User: The target is the DinB-like domain-containing protein from Bacteroidota, and the binder is a 63-residue minibinder.
Target sequence: MHTQEALFVRLALDAWNTQSSRTDKLIQSLSNEALAVETAPGRNSGTYLLGHLTAVHDAMLPLLELGDTLYPQLAPVFIQNPDKSGLEKPEINDLRLYWSLVQERLANQFNQLQPADWFNKHAAISREDFLKEPHRNKLSVLINRTNHMAYHLGQLAYLKK
Starting binder sequence: MGLELEEIYEKLDKFLKENGVDVSEEELRKLFWKYQQEYYRDDFGEVDFEQFLKFVKREKKKE

This is the structural model for those sequences.
Amino acid sequence: MHTQEALFVRLALDAWNTQSSRTDKLIQSLSNEALAVETAPGRNSGTYLLGHLTAVHDAMLPLLELGDTLYPQLAPVFIQNPDKSGLEKPEINDLRLYWSLVQERLANQFNQLQPADWFNKHAAISREDFLKEPHRNKLSVLINRTNHMAYHLGQLAYLKK
Amino acid sequence: MGLELEEIYEKLDKFLKENGVDVSEEELRKLFWKYQQEYYRDDFGEVDFEQFLKFVKREKKKE
């Protein structure tokens, strides 16, 4: 028997997979030179946004209780600090690999959750706060990260010529 | 975005100081990232400064 929970989870996962596939195809279509360009004058480069999307998605692993981050060194560079911080960044080809491996790990690990598990609290909210605001669950994290990915995909799309 | 993130940090720091909370730049960056994970706040919307202040005060009580 399929529950309404299973249907909602499927819809959210389909949306995530769609945006993940679109982002991956766009990144693959861009040369290293094109990816390194600022998305607009004075704004984040494609390289920074790739690292940022990778680090944010990597952090979803512990947030959904699906394992540790694969690349904990990315968050200081690509989340906590701006593009022009002066901090050393991995080479673009390494970032492409990290992106692919993070997305693959997430897609595989999502299968470990039963539909009902997605409606449990995520790791960063207290039980007390979750009782007051039960919508702050694992599914809400997935939906938020899907929206976040689509937002940056829109910025990256302008790098394609 | 580089310019937006720096501006966000400036505004956050000013708001915290106006409310009696003083943190280093490094501590602010770590607190903001932790806040974003808990509340899904990101770089394309306005930050809820009152919610962030409550979050920071709660975190400092744990110390």
């Amino acid at each position: 028997m399929h529950t309404q929970e299973a249907l909602f989870v499927r819809l959210a996962l389909d949306a995530w997979n769609t945006q993940s596939s679109r982002t991956d195809k766009l990144i693959q279509s861009l040369s290293n030179e094109a990816l390194a360009v600022e998305t607009a004058p004075g704004r984040n480069s494609g390289t920074y946004l790739l690292g940022h999307l990778t680090a944010v998605h990597d952090a979803m692993l512990p947030l959904l209780e699906l394992g540790d981050t694969l690349y904990p060194q990315l968050a200081p560079v690509f989340i906590q600090n701006p593009d022009k911080s002066g901090l050393e960044k991995p080479e673009i080809n390494d970032l492409r690999l990290y992106w692919s491996l993070v997305q693959e790990r997430l897609a595989n690990q999502f299968n470990q959750l039963q539909p009902a598990d997605w409606f449990n609290k995520h790791a960063a909210i207290s039980r007390e706060d979750f009782l007051k605001e039960p919508h702050r669950n694992k599914l809400s994290v997935l939906i938020n990260r899907t929206n976040h990915m689509a937002y940056h995909l829109g910025q990256l799309a302008y790098l394609k010529k | 975005m580089g310019l937006e993130l720096e501006e966000i940090y400036e505004k956050l720091d000013k708001f915290l100081k106006e409310n009696g909370v003083d943190v280093s730049e490094e501590e602010l960056r770590k607190l903001f990232w932790k806040y974003q994970q808990e509340y899904y706040r990101d770089d394309f919307g306005e930050v809820d400064f009152e919610q962030f202040l409550k979050f920071v005060k709660r975190e400092k009580k744990k110390e």
Structures and outcomes here are all computed: each verdict on binding is read from a predicted score for the interface, not from a measurement. The first edit is K30->F, in the binder's helix 2. How does it do?

Model: This variant is a poorer predicted binder than the starting design, which remains the running best. K30 only grazes the target's Q80, and F30 finds no lasting contact at all. Elsewhere G2 gains a backbone H-bond to Y151 and E4 now rests on R43, but neither makes up the difference. A likely reason is that a large nonpolar ring gains little without a partner on the target.

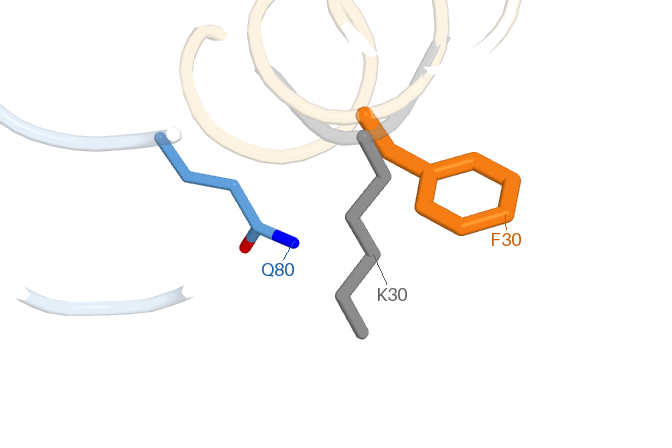
K30->F near target residue Q80, with the old side chain in gray, the new one in orange and the target in blue. Throughout, dashed lines are the polar contacts of just the one model drawn; the discussion ignores those that don't recur across predictions.

User: Next is F44->M, in the loop after helix 2. What does swapping the ring for a flexible chain do?

Model: It is a better predicted binder, so M44 is carried forward. F44 packs against the target's H148 and Y151; M44 keeps both and adds N147. Nearby, the binder's D43 gains an H-bond to H148. Methionine is slimmer and more flexible than phenylalanine, which may help it settle among these three residues.

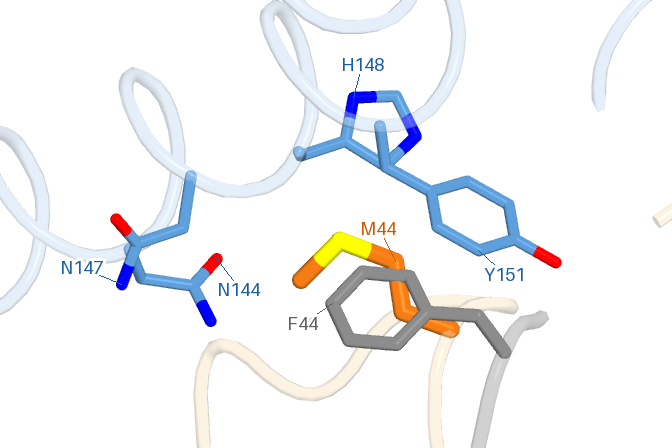
F44->M beside target residues N144, N147, H148 and Y151.

User: With M44 in place, take R29->M in helix 2. Does the lost charge matter?

Model: The variant is a poorer predicted binder, and the running best stands. Both R29 and M29 pack on the target's Q80, and the binder's D42 even picks up a salt bridge with R145. The contacts don't explain the drop; all that can be said is that a positive charge is gone.

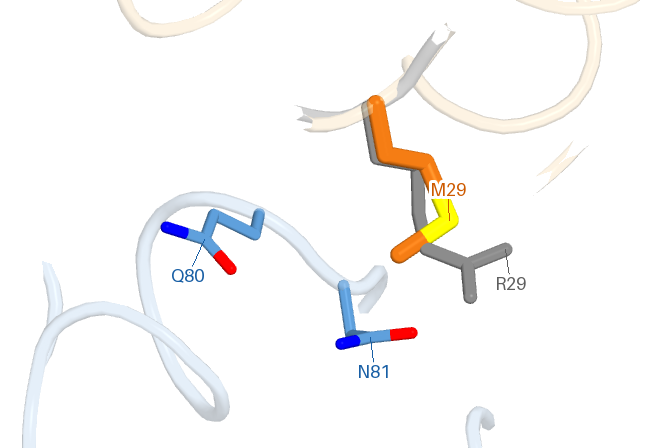
R29->M beside target residues Q80 and N81.

User: What about L5->M, near the start of helix 1?

Model: Much poorer as a predicted binder, despite the modest chemical change. L5 packs on the target's N81 and P82, while M5 keeps only P82. Other contacts shift too: R29 trades packing on Q80 for an H-bond to that residue's backbone, E38 gains a salt bridge with R136, and Y40 loses its contacts with R136 and S140. Leucine's compact, branched shape probably suits this spot better than methionine's longer chain. L5 stays.

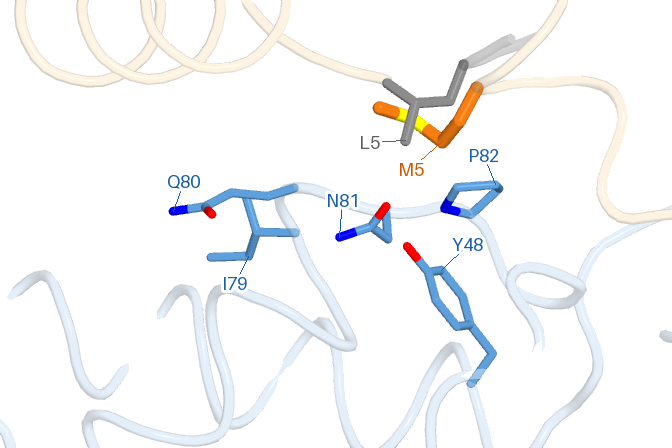
L5->M with target residues Y48, I79, Q80, N81 and P82.

User: Two edits together now: Y39->E at the end of helix 2 and D43->E in the following loop. How does the pair fare?

Model: The pair is a much poorer predicted binder, so neither edit is kept. Y39 packs on the target's R136, and D43 H-bonds to H52, H148 and H152. Neither new glutamate is placed with confidence, so their contacts can't be read. D43->E keeps the charge but lengthens the side chain, which may disturb a close fit among the histidines. The two edits' shares of the loss can't be separated.

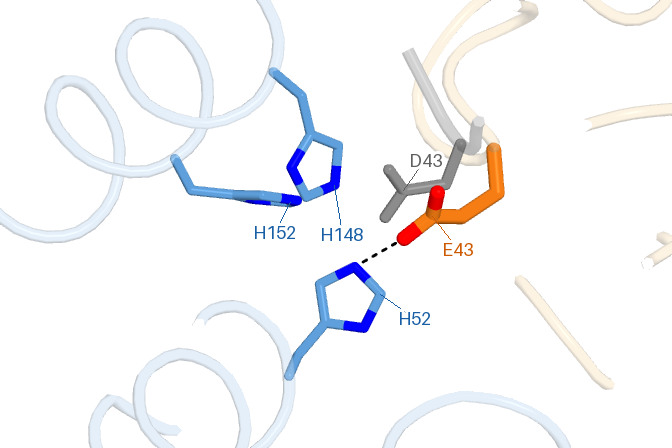
D43->E among target residues H52, H148 and H152.

User: And E38->V with Y39->H, neighbors in helix 2?

Model: This variant, too, is a much poorer predicted binder than the running best. E38 makes backbone H-bonds to the target's H122 and R136 and packs on A124, although it sits near the like-charged D129. Y39 packs on R136. The model is unsure where both replacements sit. Valine removes a negative charge beside R136, a plausible part of the loss, but the pair doesn't show which edit costs more.

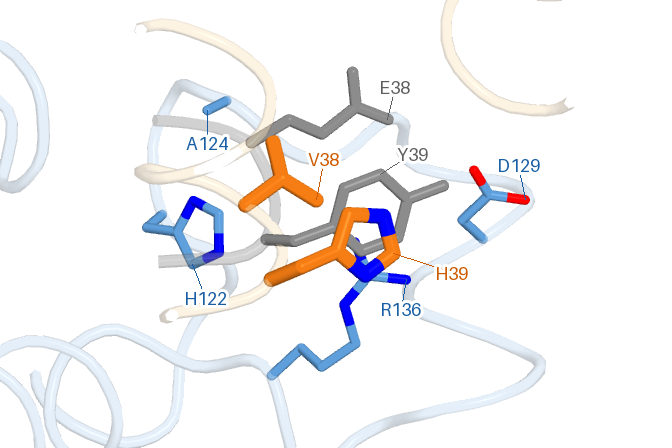
E38->V and Y39->H with target residues H122, A124, D129 and R136.

User: Now M1->E at the binder's first residue, plus Q37->M in helix 2. Better or poorer?

Model: Poorer, by prediction, and the running best is unchanged. M1 lightly touches the target's N44; E1 makes equally light contact with R43 and Y151. Q37 brushes A59, L63, H122, A124 and R145, whereas M37 packs firmly on A59 and L63. Meanwhile L5 loses its contact with P82, which may offset that gain. Neither edit can be blamed alone.

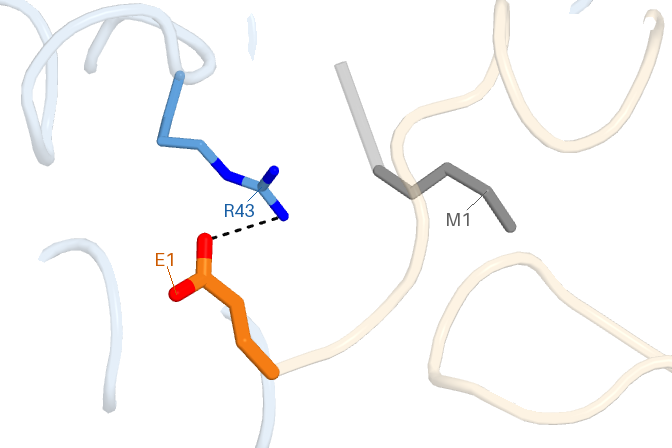
M1->E near target residue R43, with the old binder laid onto the new pose.

User: Back to position 5, with L5->E. Can a charge work there?

Model: The prediction says no: this is a much poorer predicted binder. L5's packing on the target's N81 and P82 gives way to a glutamate whose position the model can't settle. A charged side chain is a poor substitute for a nonpolar one against proline, which probably contributes.

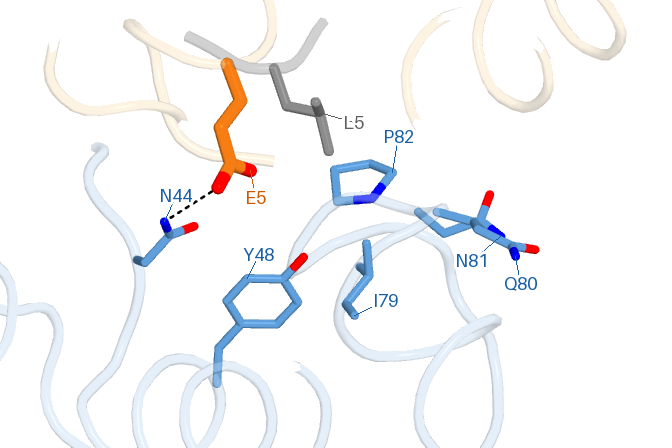
L5->E with target residues N44, Y48, I79, Q80, N81 and P82.

User: E38->Q, then, which keeps the size but drops the charge?

Model: It is a poorer predicted binder, though the fall is smaller than with V38 and H39 together. Q38 still packs on the target's A124 and keeps the backbone H-bond to R136, but the one to H122 disappears. Losing the charge removes the clash with D129 and also the attraction to R136; the result suggests that the attraction matters more. E38 remains.

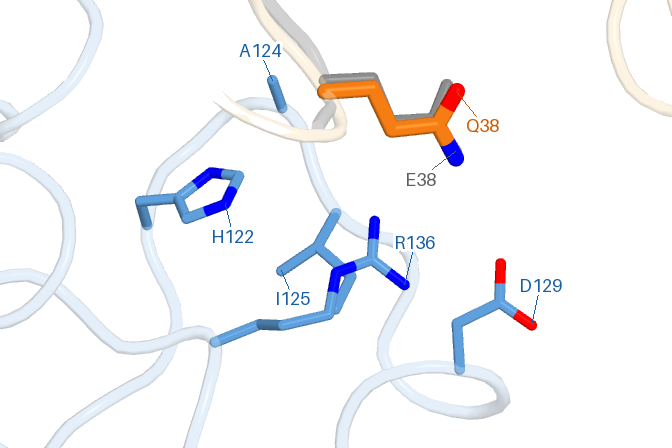
E38->Q with target residues H122, A124, I125, D129 and R136.

User: What happens with L5->F in helix 1 and D42->E in the loop after helix 2?

Model: Together they make a much poorer predicted binder. L5 packs on the target's N81 and P82, and D42 packs on H148; neither replacement has a reliable position in the model. Phenylalanine is bulkier than leucine and may not fit the same space, but D42->E was changed at the same time, so the cause stays open.

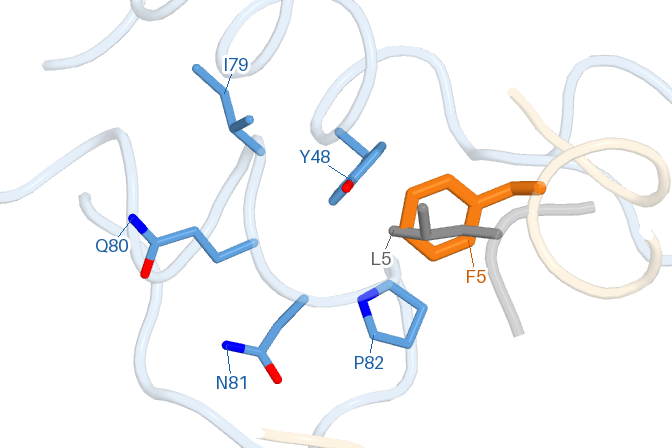
L5->F with target residues Y48, I79, Q80, N81 and P82.

User: Y9->Q in helix 1 and Q36->E in helix 2 come next. What do they do?

Model: The double variant is a much poorer predicted binder, and the running best holds. Y9's side chain H-bonds to the backbone of the target's Q80, and Q9 has no stable contact. Q36 only skims I79 and R145, and E36 loses even that. E4 gains H-bonds to N44 and its backbone, and G2 a backbone H-bond to Y151, while D43 loses its bond to H148. Glutamine is polar but lacks tyrosine's large ring, a likely handicap, though Q36->E may share the blame.

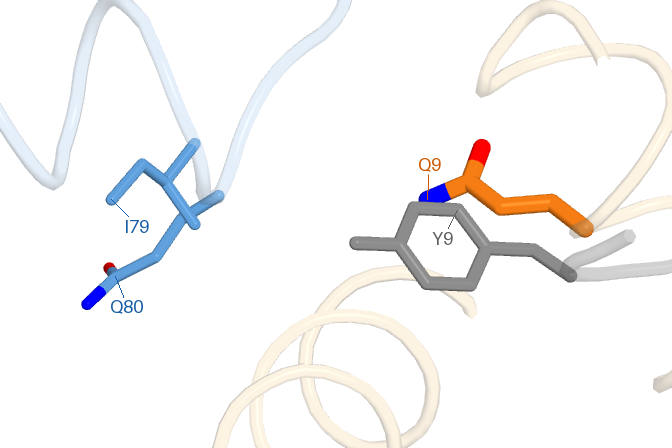
Y9->Q with target residues I79 and Q80.

User: How about Y40->P, in the loop after helix 2?

Model: It comes out level with the running best as a predicted binder, so Y40 stays. Y40 packs on the target's H122, R136, S140, V141 and N144; P40 keeps H122, V141 and N144. The backbone H-bond to N144 survives as well, which may be why so little changes, even though M44 loses N147.

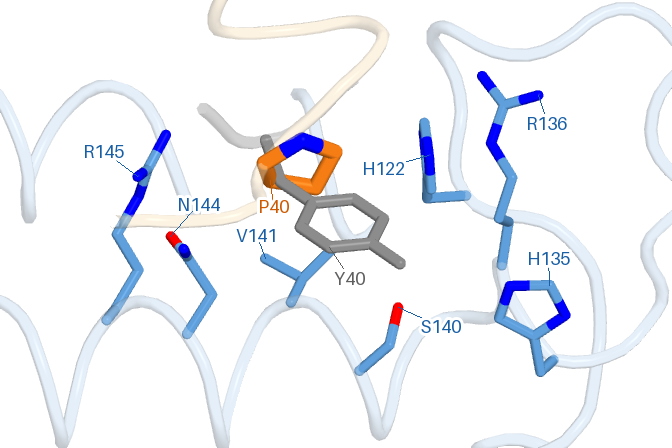
Y40->P with target residues H122, H135, R136, S140, V141, N144 and R145.

User: Two helix 2 edits at once: W33->F and E38->D. What is the outcome?

Model: The pair is a better predicted binder and becomes the running best. W33 packs on the target's A59, I79 and Q80; F33 gives up A59 for A75. D38 keeps all of E38's contacts and adds a salt bridge with R136. That fits an acid being favored here, but the smaller ring at 33 may contribute just as much. The gain comes even though R29 loses Q80 and M44 loses N147.

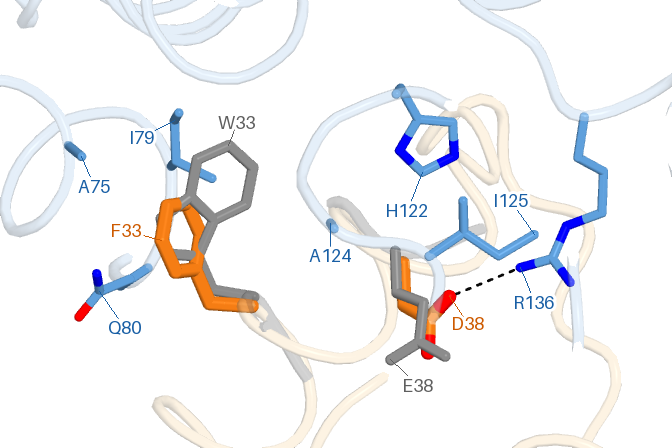
W33->F and E38->D with target residues A75, I79, Q80, H122, A124, I125 and R136.

User: On that background, E6->P in helix 1?

Model: A much poorer predicted binder. E6 packs on the target's P82, and P6 can't be placed with confidence. Proline's side chain is shorter than glutamate's and may not reach P82 in the same way. E6 is retained.

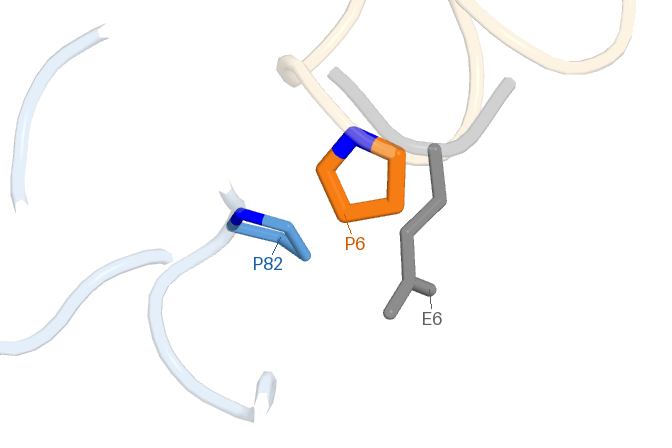
E6->P near target residue P82.

User: Y40->P can now be tried with F33 and D38 present. Does the background matter?

Model: It appears to: here the variant is a much poorer predicted binder. Y40 packs on the target's V141 and N144 and has a backbone H-bond to N144. P40 touches N144 and R145 but loses that bond, which it kept on the earlier background. D38 also loses its backbone H-bonds to H122 and R136, gaining only an H-bond to H122, while Y39 gains one to R136 and D43 packs on Y151.

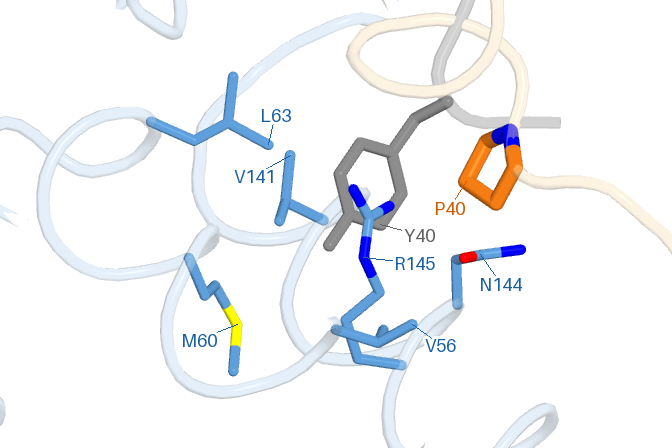
Y40->P with target residues V56, M60, L63, V141, N144 and R145.

User: And Q37->V in helix 2, on its own?

Model: Much poorer, in the prediction. Q37 makes only light contact with the target's A59, L63, H122 and A124, and V37 has no dependable position. Valine is smaller and can't form side-chain H-bonds, so lost reach or polarity may matter, but such faint contacts hardly explain so large a drop.

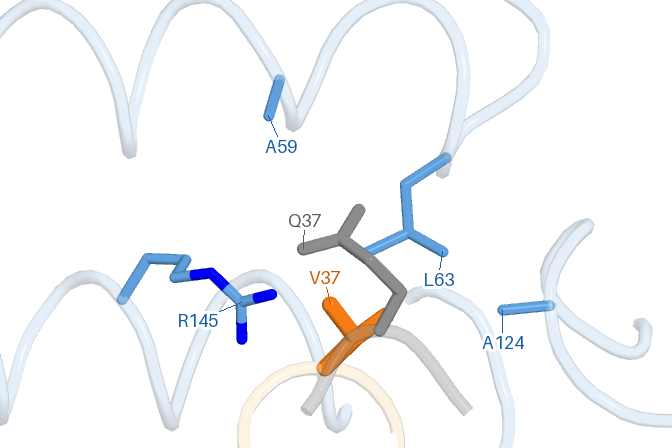
Q37->V with target residues A59, L63, A124 and R145.

User: E4->L, in the loop before helix 1, gives up a charge facing R43. Which way does it go?

Model: It is a better predicted binder, and L4 joins the running best. E4 forms a salt bridge with the target's R43; L4 packs on the same residue instead. Arginine's long side chain has a nonpolar stretch that can suit leucine, so this contact may more than replace the charge pairing.

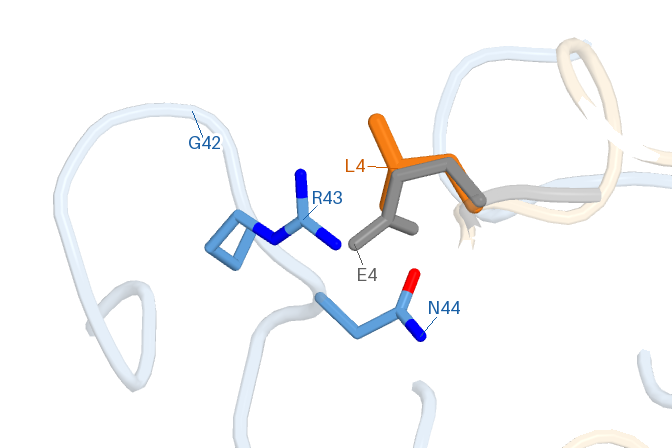
E4->L with target residues G42, R43 and N44.

User: With L4 in place, what does Y40->P do?

Model: It is a much poorer predicted binder, so Y40 is kept. Y40 packs on the target's H122, R136, S140 and N144, H-bonds to S140, and has a backbone H-bond to N144. P40 merely grazes N144. D38 loses its backbone H-bond to H122, and D42 its packing on H148. Proline has neither the aromatic ring nor the hydroxyl, a probable part of the loss.

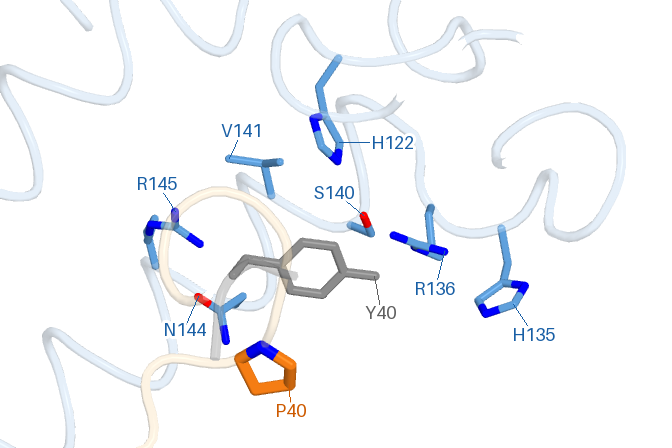
Y40->P with target residues H122, H135, R136, S140, V141, N144 and R145.

User: Which design is the overall best, then?

Model: The last running best, which carries E4->L, W33->F, E38->D and F44->M. It is a much better predicted binder than the starting design.
Final binder sequence: MGLLLEEIYEKLDKFLKENGVDVSEEELRKLFFKYQQDYYRDDMGEVDFEQFLKFVKREKKKE

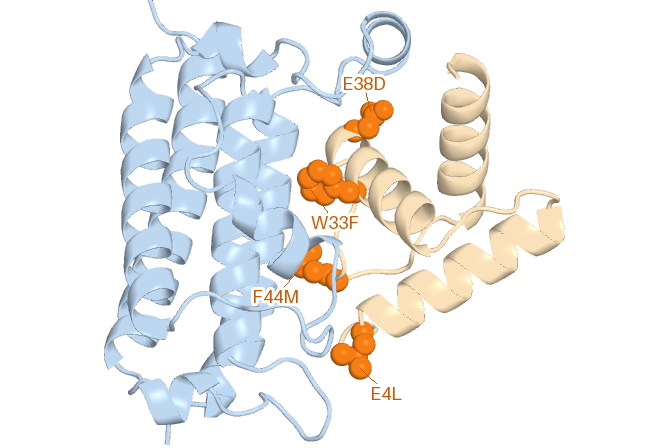
The whole final complex, with the target in pale blue, the binder in pale orange and the side chains that differ from the start as orange spheres.

User: What does this target want from a binder?

Model: The predictions favor a nonpolar patch flanked by well-placed polar groups. On helix 1, keep leucine at position 5 against the target's N81 and P82: methionine and glutamate both fare much worse, as does phenylalanine alongside D42->E. Keep E6 rather than proline, and an aromatic Y9 at Q80, though Y9 was tested only in a pair. L4 is favored over glutamate at R43.

On helix 2, F33 suits A75, I79 and Q80, and a short acid at 38 suits R136. Those two arrived together, but losing the acid's charge is unfavorable in both other variants. Q37 is best left alone, as are R29 and K30.

In the loop that follows, M44 is favored over phenylalanine near H148 and Y151. Y40 should stay aromatic: proline is harmless on one background and costly on two later ones, where the backbone H-bond to N144 is lost. D42 and D43 face histidines, and lengthening either to glutamate appears only in pairs that do much worse, so caution is sensible there. R58's salt bridge with D129 looks useful but is untested.